Student: What is the starting design, and how does it sit on its target?

Tutor: It is an antibody Fv against a flavin reductase from Micromonospora, possibly just one domain of it. All structures and binding effects here are computational predictions, with no experimental measurements behind them.

Student: These are the sequences, then.

Target: MWTCDACGRDWPCPATRATPTDAARRATLIPEFSRITRRAIRDLRGRPGGPDPIAIVRRFLWFLPLTDEEARAVALRLR

Starting Fv: VH: EVQLLESGGGLVQPGGSLRLSCAASGFTEFIFFMMWVRQAPGKGLEWVSGIPFFVSTPVYADSVKGRFTISRDNSKNTLYLQMNSLRAEDTAVYYCAYPDDDFDVGGIMDIWGQGTMVTVSS VL: DIQMTQSPSTLSASVGDRVTITCRASQSIGNYLAWYQQKPGKAPKLLIYKASTLHSGVPSRFSGSGSGTEFTLTISSLQPDDFATYYCQQYYSLYTFGQGTKVEIK

The predicted pose of the binder on its target:
């Protein structure tokens, strides 16, 4: 579920995360990926060796330049 | 079940202001995104504005930017649209809309209110 | 801004007919397209999202296809409940509705 079938790496694929986004595109990505991030926090947080919520937020909301404080606040609101 | 109730519509003169409200009830899940969509009489649908929950970056259609302000009060599950400098072309039924928590795609409006009519006329 | 153009604007059809409505985007939107049904005096109802995914509770006679710039909504056998206005909506970059297609009784 959280891996890319094409490359076997963490989803979203590195190529997807490297693609530039403008403000209008980011506006529609936010609602889509907020829901994805919430599911990922619930799916990944309870597992041994699982990533912390800040890392999850940075992975699935990669198009937002969040500080650690902002990412932590987002993770708390989405959980 | 889930209900959206718009209010605050009415008759207003050009240059006037109105504040629309949308009260949400019956939700069991978190509301990530909220929108306003309008429809002029006999015309099609037009997206007006949206606001995500955790990012203080609301978005607006160009036709309303600078005149309308969207906001939300999460403690009351209420969405607001402050409309200033109203014009005749703002005459429409205004709907609030929320994506269903079953959706994994942003911008999908599954749950709609009944609408509130705004008439801007001399 | 992404423009969405629907055709036809009005369509007359009989119960049992196959109905096809098209929607064209002014630039590629991938599969970020939704279809809505609206009856007079009512709020719109979501039918299809991601161009081809049927929303829960929508009858299987509705289907969507397309990607990029060209999209189609099909009603395989029109029913009395399907006389309504249909809108496409892109949600790739902000949000834009098509102008609507009214499906009327022939």
């Amino acid at each position: 579920m959280w891996t890319c079938d094409a490359c076997g790496r963490d989803w979203p694929c590195p190529a997807t995360r490297a693609t530039p986004t403008d403000a209008a595109r980011r506006a529609t990505l936010i609602p889509e990926f907020s829901r994805i991030t919430r599911r990922a926090i619930r799916d990944l947080r309870g597992r041994p060796g699982g990533p912390d919520p800040i890392a999850i937020v940075r992975r699935f909301l990669w198009f937002l330049p969040l500080t650690d404080e902002e990412a932590r606040a987002v993770a708390l609101r989405l959980r | 079940e889930v209900q959206l109730l718009e209010s605050g519509g009415g008759l207003v003169q050009p240059g006037g202001s109105l504040r629309l409200s949308c009260a949400a009830s019956g939700f069991t899940e978190f509301i990530f995104f909220m929108m306003w969509v309008r429809q002029a009489p006999g015309k099609g649908l037009e997206w007006v504005s949206g606001i995500p929950f955790f990012v203080s970056t609301p978005v607006y259609a160009d036709s309303v930017k600078g005149r309308f302000t969207i906001s939300r009060d999460n403690s009351k599950n209420t969405l607001y649209l402050q409309m200033n400098s109203l014009r005749a072309e703002d005459t429409a039924v205004y709907y609030c809309a929320y994506p269903d928590d079953d959706f994994d795609v942003g911008g999908i409006m599954d749950i709609w209110g009944q609408g509130t009519m705004v008439t801007v006329s001399s | 801004d992404i423009q969405m153009t629907q055709s036809p604007s009005t369509l007359s059809a009989s119960v049992g007919d196959r109905v096809t409505i098209t929607c064209r985007a002014s630039q590629s939107i991938g599969n970020y397209l939704a279809w809505y049904q609206q009856k007079p005096g009512k709020a719109p109802k979501l039918l299809i999202y991601k161009a081809s995914t049927l929303h829960s509770g929508v009858p299987s006679r509705f289907s969507g296809s397309g990607s990029g710039t060209e999209f189609t909504l099909t009603i395989s056998s029109l029913q009395p409940d399907d006389f309504a206005t249909y809108y496409c909506q892109q949600y790739y970059s902000l949000y834009t509705f098509g102008q609507g297609t009214k499906v009327e009784i022939k």

Tutor: Numbering runs sequentially along each chain. H: and L: mark the heavy and light chains, and unprefixed residues are the target's. The site is mostly helical. In CDR-H1, H:Glu29 forms salt bridges with Arg38 and Arg42, while H:Phe32 lies against Ser34, Arg35, Arg38 and Leu78. CDR-H2 covers a hydrophobic patch around Ile30, Leu64 and Val74. The light chain meets Ala24, Arg25, Thr28 and Glu32.

Student: Does H:F54L strengthen or weaken the complex?

Tutor: It is predicted to strengthen it. In CDR-H2, H:Phe54 touches Ile30, Leu61, Leu64 and Val74, whereas leucine keeps only Val74. However, H:Phe53 gains a backbone hydrogen bond to Arg77, and H:Phe30 settles against Arg38. Perhaps a smaller hydrophobic side chain lets the loop seat better. This mutant becomes the current lead.

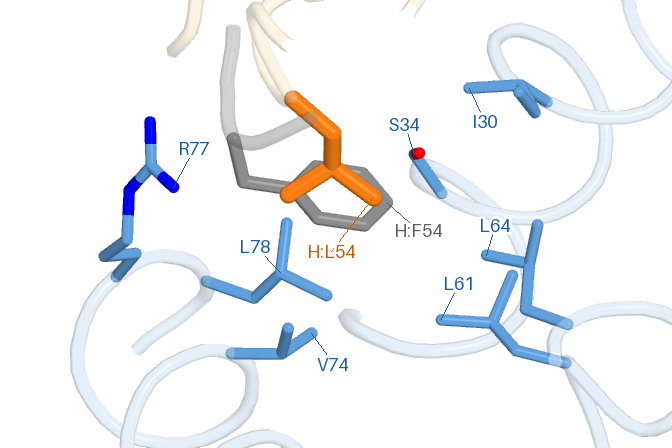
H:F54L near Ile30, Leu64 and Val74, with the old side chain gray, the new one orange and target residues blue. Each close-up shows one of several predicted models, with close polar atoms joined by dashes; the discussion ignores those that don't recur across predictions.

Student: If the lead carried H:D102G, would binding get stronger?

Tutor: No, it is predicted to weaken. Both residues only graze Arg35, so direct contacts explain little. Glycine may loosen CDR-H3, or remove a useful negative charge near that arginine.

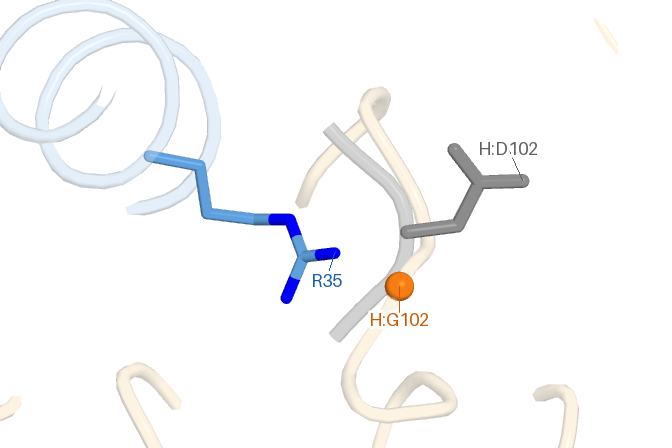
H:D102G beside Arg35.

Student: Suppose I'm considering ordering H:F103E. Does it bind better or worse than the current lead?

Tutor: Neither, it is predicted to be about the same. H:Phe103 in CDR-H3 hydrogen-bonds to Arg35 through its backbone. Glutamate loses that bond and merely brushes Arg35 and Arg39, forming no salt bridge.

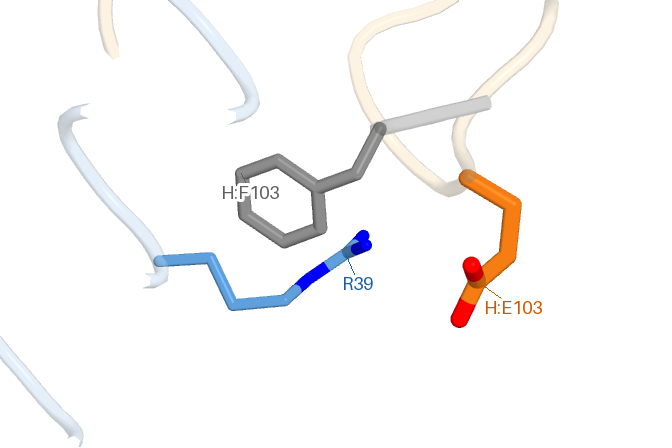
H:F103E near Arg39, with the old binder laid onto the new pose.

Student: Imagine the lead with H:F32L/H:V55I/L:Y32F. How would affinity compare?

Tutor: Predicted affinity is comparable. H:Leu32 keeps the ring's contacts with Ser34, Arg35 and Arg38, H:Ile55 reaches Leu64, and L:Phe32 stays as peripheral as the tyrosine. These conservative substitutions may each be harmless, or their effects may cancel.

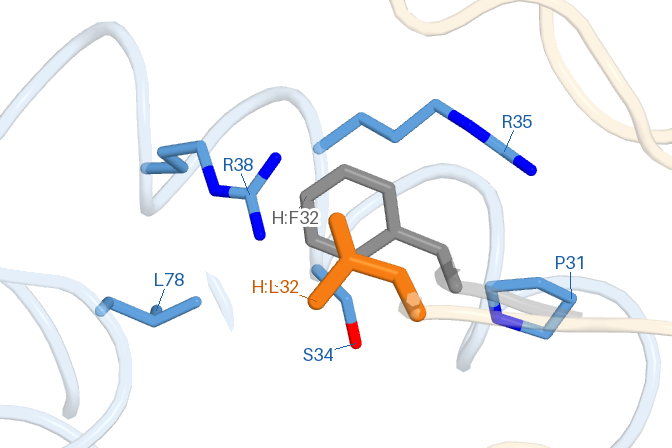
H:F32L among Ser34, Arg35, Arg38 and Leu78.

Student: Verdict on H:L54R?

Tutor: Strongly detrimental in the prediction. Leucine rests on Val74, but with arginine no reliable pose emerges. A positive charge probably suits neither the hydrophobic patch nor nearby Arg77.

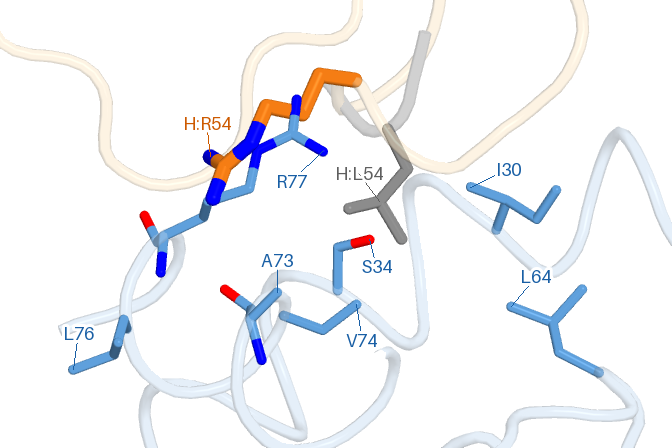
H:L54R laid onto the earlier design's pose, near Ile30, Val74 and Arg77.

Student: Does H:F33N/H:F103N/L:Y91H strengthen or weaken the complex?

Tutor: The modelled complex weakens. H:Asn33 still touches Pro31, and L:His91 gains a backbone hydrogen bond to Thr28, but H:Asn103 loses the bond to Arg35. Glutamate lost that bond without penalty, so it is a doubtful explanation, and no substitution can be singled out.

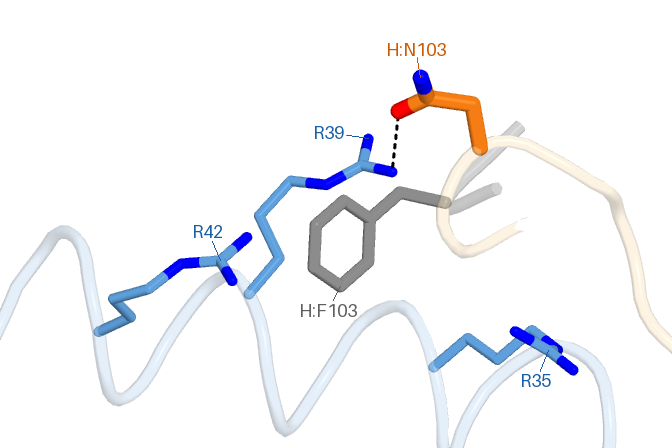
H:F103N with Arg35, Arg39 and Arg42.

Student: Would H:F103I alone make binding stronger?

Tutor: No, computed binding stays about the same. Isoleucine also gives up the bond to Arg35. With both an acidic and an aliphatic replacement tolerated, the ring seems to contribute little.

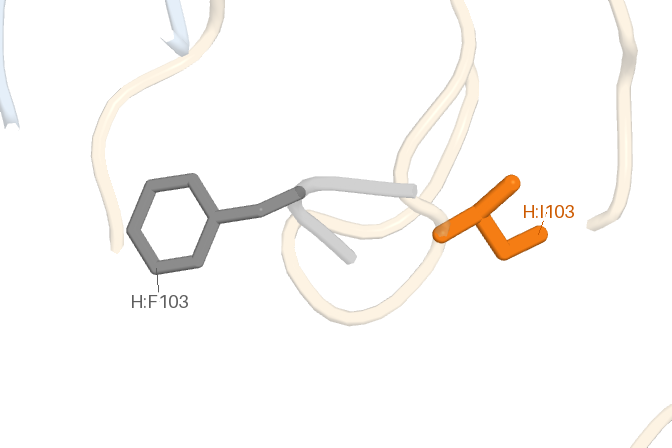
H:F103I, with the old binder laid onto the new pose and no target residue close enough to draw.

Student: Would an H:L54W mutant bind better or worse?

Tutor: Worse, as predicted binding drops. Tryptophan adds Ile30 and Leu64 to the Val74 contact, but H:Phe53 loses its bond to Arg77. Leucine beats both aromatics here, suggesting that fit matters more than touching extra residues.

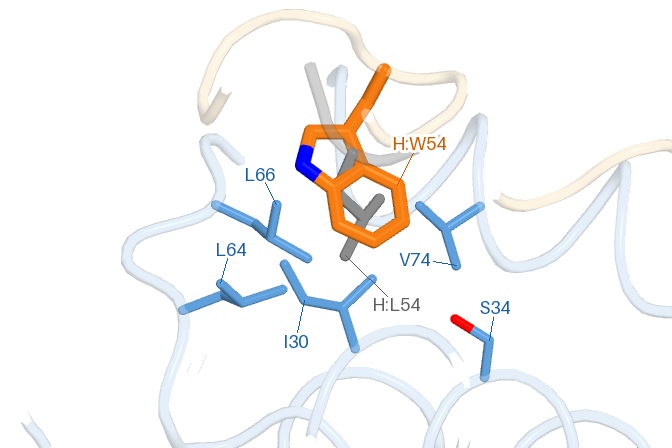
H:L54W near Ile30, Leu64 and Val74, with the old binder laid onto the new pose.

Student: How would affinity compare with H:F30K/H:V105S/L:Y95W?

Tutor: It is expected to be roughly unchanged. H:Lys30 largely gives up the ring's packing against Arg38, Arg77 and Leu78, and H:Ser105 loses a backbone bond to Arg35. L:Trp95 adds Ala27 to its Thr28 contact, which might compensate.

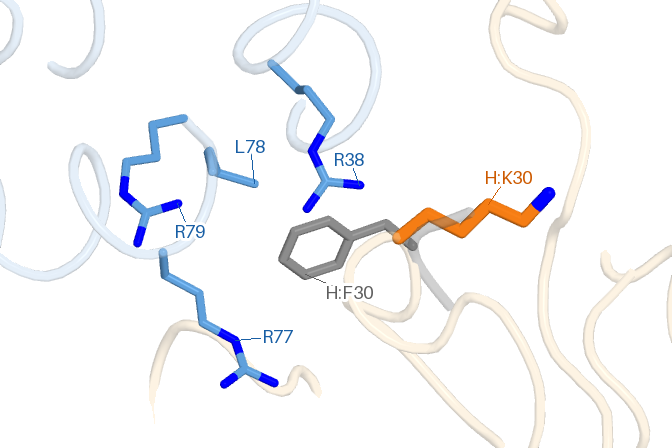
H:F30K near Arg38, Arg77 and Leu78.

Student: Verdict on H:F33I?

Tutor: Neutral in the prediction. Isoleucine sits against Pro31 as phenylalanine does, so this CDR-H1 contact apparently needs no aromatic ring.

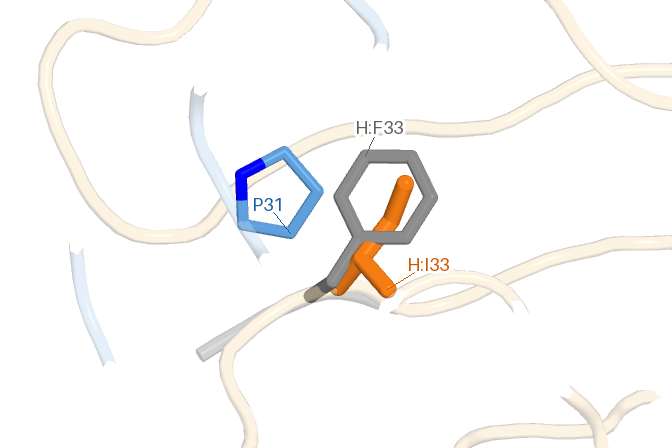
H:F33I against Pro31.

Student: Does L:Y32R strengthen or weaken the complex?

Tutor: It strengthens the modelled complex. In the current lead, this CDR-L1 tyrosine only skims Arg25 and Glu32. Arginine forms a salt bridge with Glu32, which seems to outweigh having the like charge of Arg25 nearby. Elsewhere, H:Val55 picks up Ile30 and H:Asp104 picks up Ile36. This is the new lead, carrying H:F54L/L:Y32R.

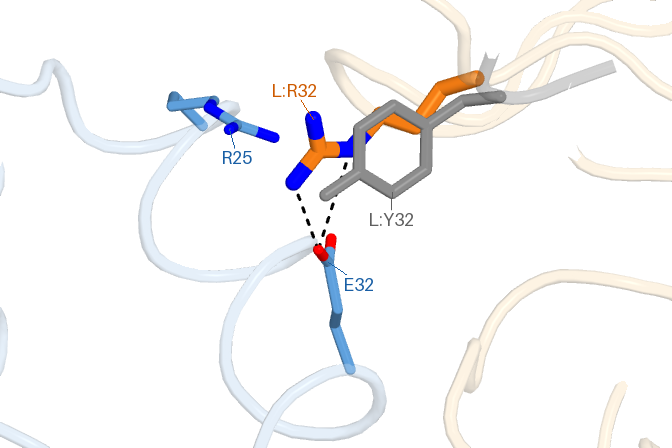
L:Y32R with Arg25 and Glu32.

Student: If it also carried H:F32S/H:D104G/L:L94D, would binding get stronger?

Tutor: No, it is predicted to weaken greatly. H:Ser32 loses the ring's broad packing across Ser34, Arg35, Arg38 and Leu78, and H:Gly104 loses Ile36. L:Asp94 stays on Ala24, with its backbone bonding there instead of to Thr28. Lost packing is a plausible cause, though the substitutions cannot be separated.

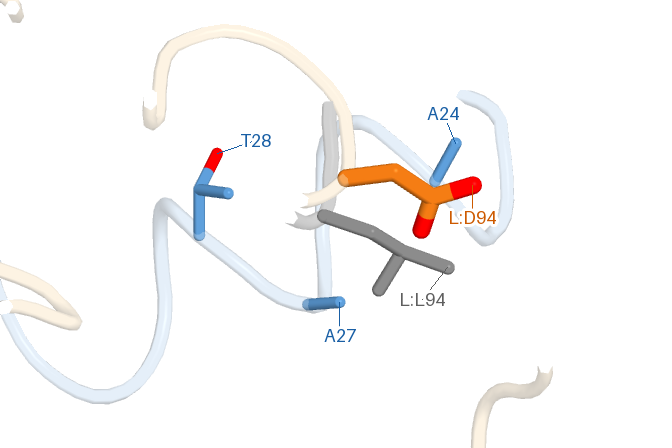
L:L94D near Ala24, Ala27 and Thr28.

Student: Would L:Y92S bind better or worse than the current lead?

Tutor: Worse, by prediction. Serine keeps the backbone hydrogen bond from CDR-L3 to Arg25 but loses the ring's packing against that residue. An aromatic face suits arginine's long side chain and flat, charged tip.

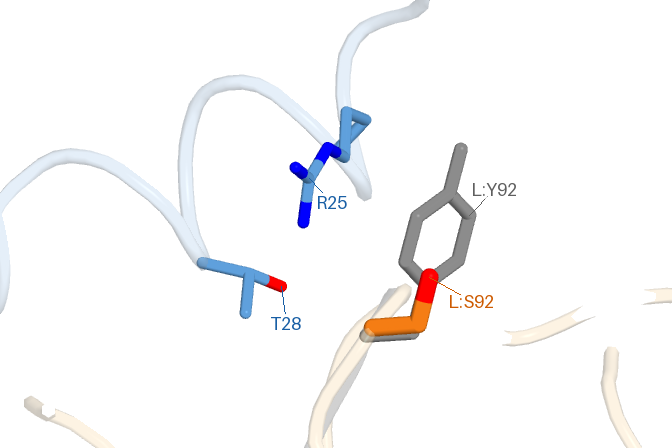
L:Y92S with Arg25 and Thr28.

Student: Imagine the lead with H:P52A/H:T57Y/H:P99I. How would affinity compare?

Tutor: Predicted affinity is higher. H:Thr57 hardly reaches Ile30, whereas tyrosine lies against Arg26, Ala27 and Ile30 and hydrogen-bonds to the backbone of Ala23. H:Ala52 keeps the Ile30 contact, and position H:99 has no stable target contact either way. The tyrosine is the most visible change, but it is never tested alone. All three substitutions join the lead.

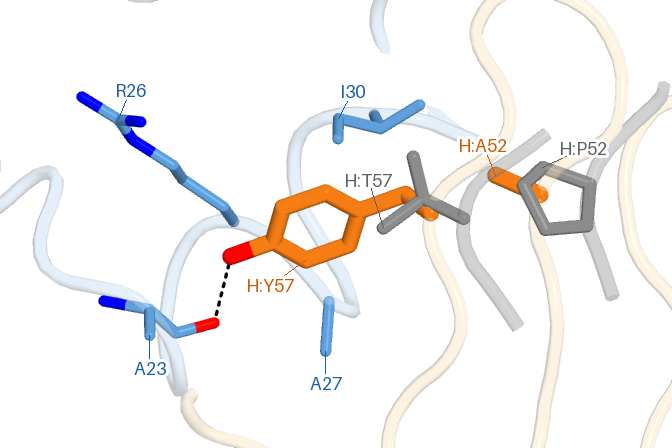
H:T57Y and H:P52A with Ala23, Arg26, Ala27 and Ile30.

Student: Verdict on L:Y92S in this new background?

Tutor: Strongly detrimental, as computed. The backbone bonds to Arg25 and Thr28 survive, while packing against Arg25 disappears. The same loss in two backgrounds suggests that the ring itself matters.

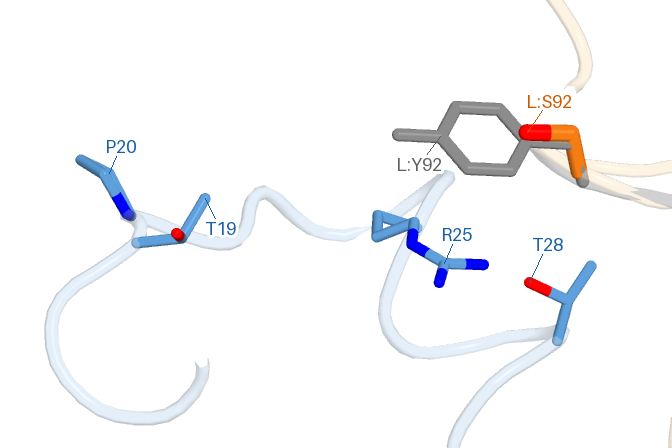
L:Y92S near Thr19, Pro20, Arg25 and Thr28.

Student: Does H:V55L strengthen or weaken the complex?

Tutor: It is predicted to weaken it. Valine touches both Ile30 and Leu64, and leucine keeps only Leu64. H:Tyr57 also loses Arg26, and L:Tyr95 loses its bond to the Ala27 backbone. A β-branched shape may fit better, consistent with isoleucine being tolerated in the earlier combination.

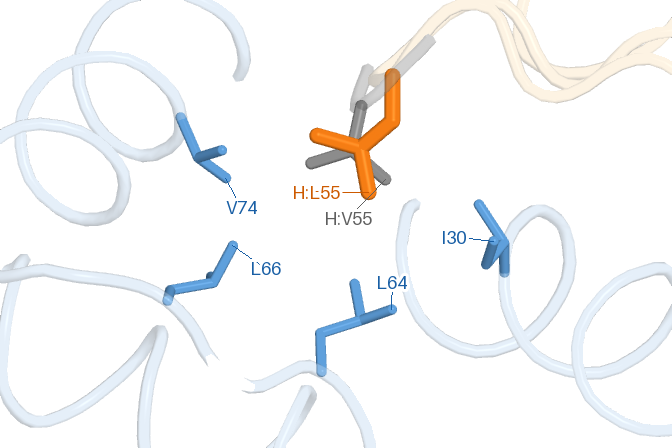
H:V55L among Ile30, Leu64, Leu66 and Val74.

Student: With H:F30H, would binding get stronger?

Tutor: No, modelled binding weakens. H:Phe30 now only grazes Arg38 and Arg77, and histidine only Arg38, but neighboring H:Glu29 loses its salt bridges to Arg38 and Arg42. The effect may be indirect and depend on context, since lysine here was part of a neutral combination in an earlier lead.

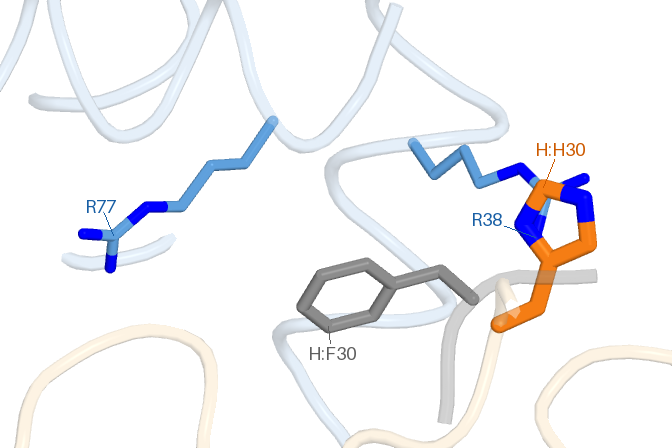
H:F30H near Arg38 and Arg77.

Student: Which design comes out best overall?

Tutor: The one carrying H:P52A/H:F54L/H:T57Y/H:P99I/L:Y32R. It is predicted to bind far better than the start, with a confidently modelled interface.

Final Fv: VH: EVQLLESGGGLVQPGGSLRLSCAASGFTEFIFFMMWVRQAPGKGLEWVSGIAFLVSYPVYADSVKGRFTISRDNSKNTLYLQMNSLRAEDTAVYYCAYIDDDFDVGGIMDIWGQGTMVTVSS VL: DIQMTQSPSTLSASVGDRVTITCRASQSIGNRLAWYQQKPGKAPKLLIYKASTLHSGVPSRFSGSGSGTEFTLTISSLQPDDFATYYCQQYYSLYTFGQGTKVEIK

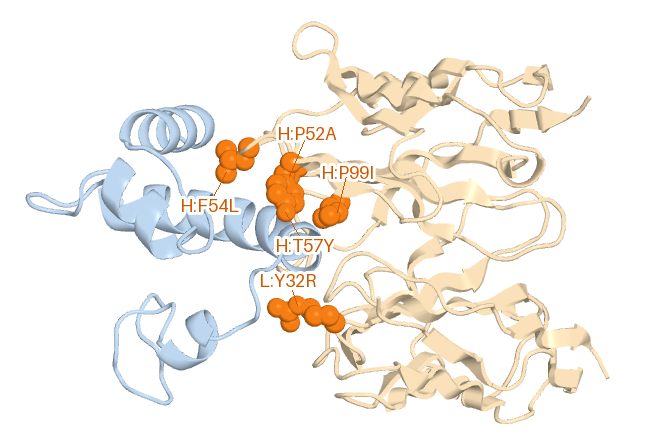
The final complex, with the target pale blue, the binder pale orange and side chains that differ from the start as orange spheres.

Student: So what does this target want from a binder?

Tutor: The predictions favor moderately sized hydrophobic side chains on its nonpolar patch: leucine at H:54 against Val74, and valine at H:55 against Ile30 and Leu64. They favor arginine at L:32 to pair with Glu32, and tyrosine at L:92 against Arg25. Tyrosine at H:57, reaching Ala23, Arg26 and Ala27, is favored together with H:Ala52 and H:Ile99.

The best model also keeps H:Glu29 paired with Arg38 and Arg42, and a bulky hydrophobic residue at H:32, though neither position is varied alone. H:33 accepts isoleucine, and H:103 accepts isoleucine or glutamate. The predictions argue against arginine or tryptophan at H:54, leucine at H:55, serine at L:92, glycine at H:102 and histidine at H:30.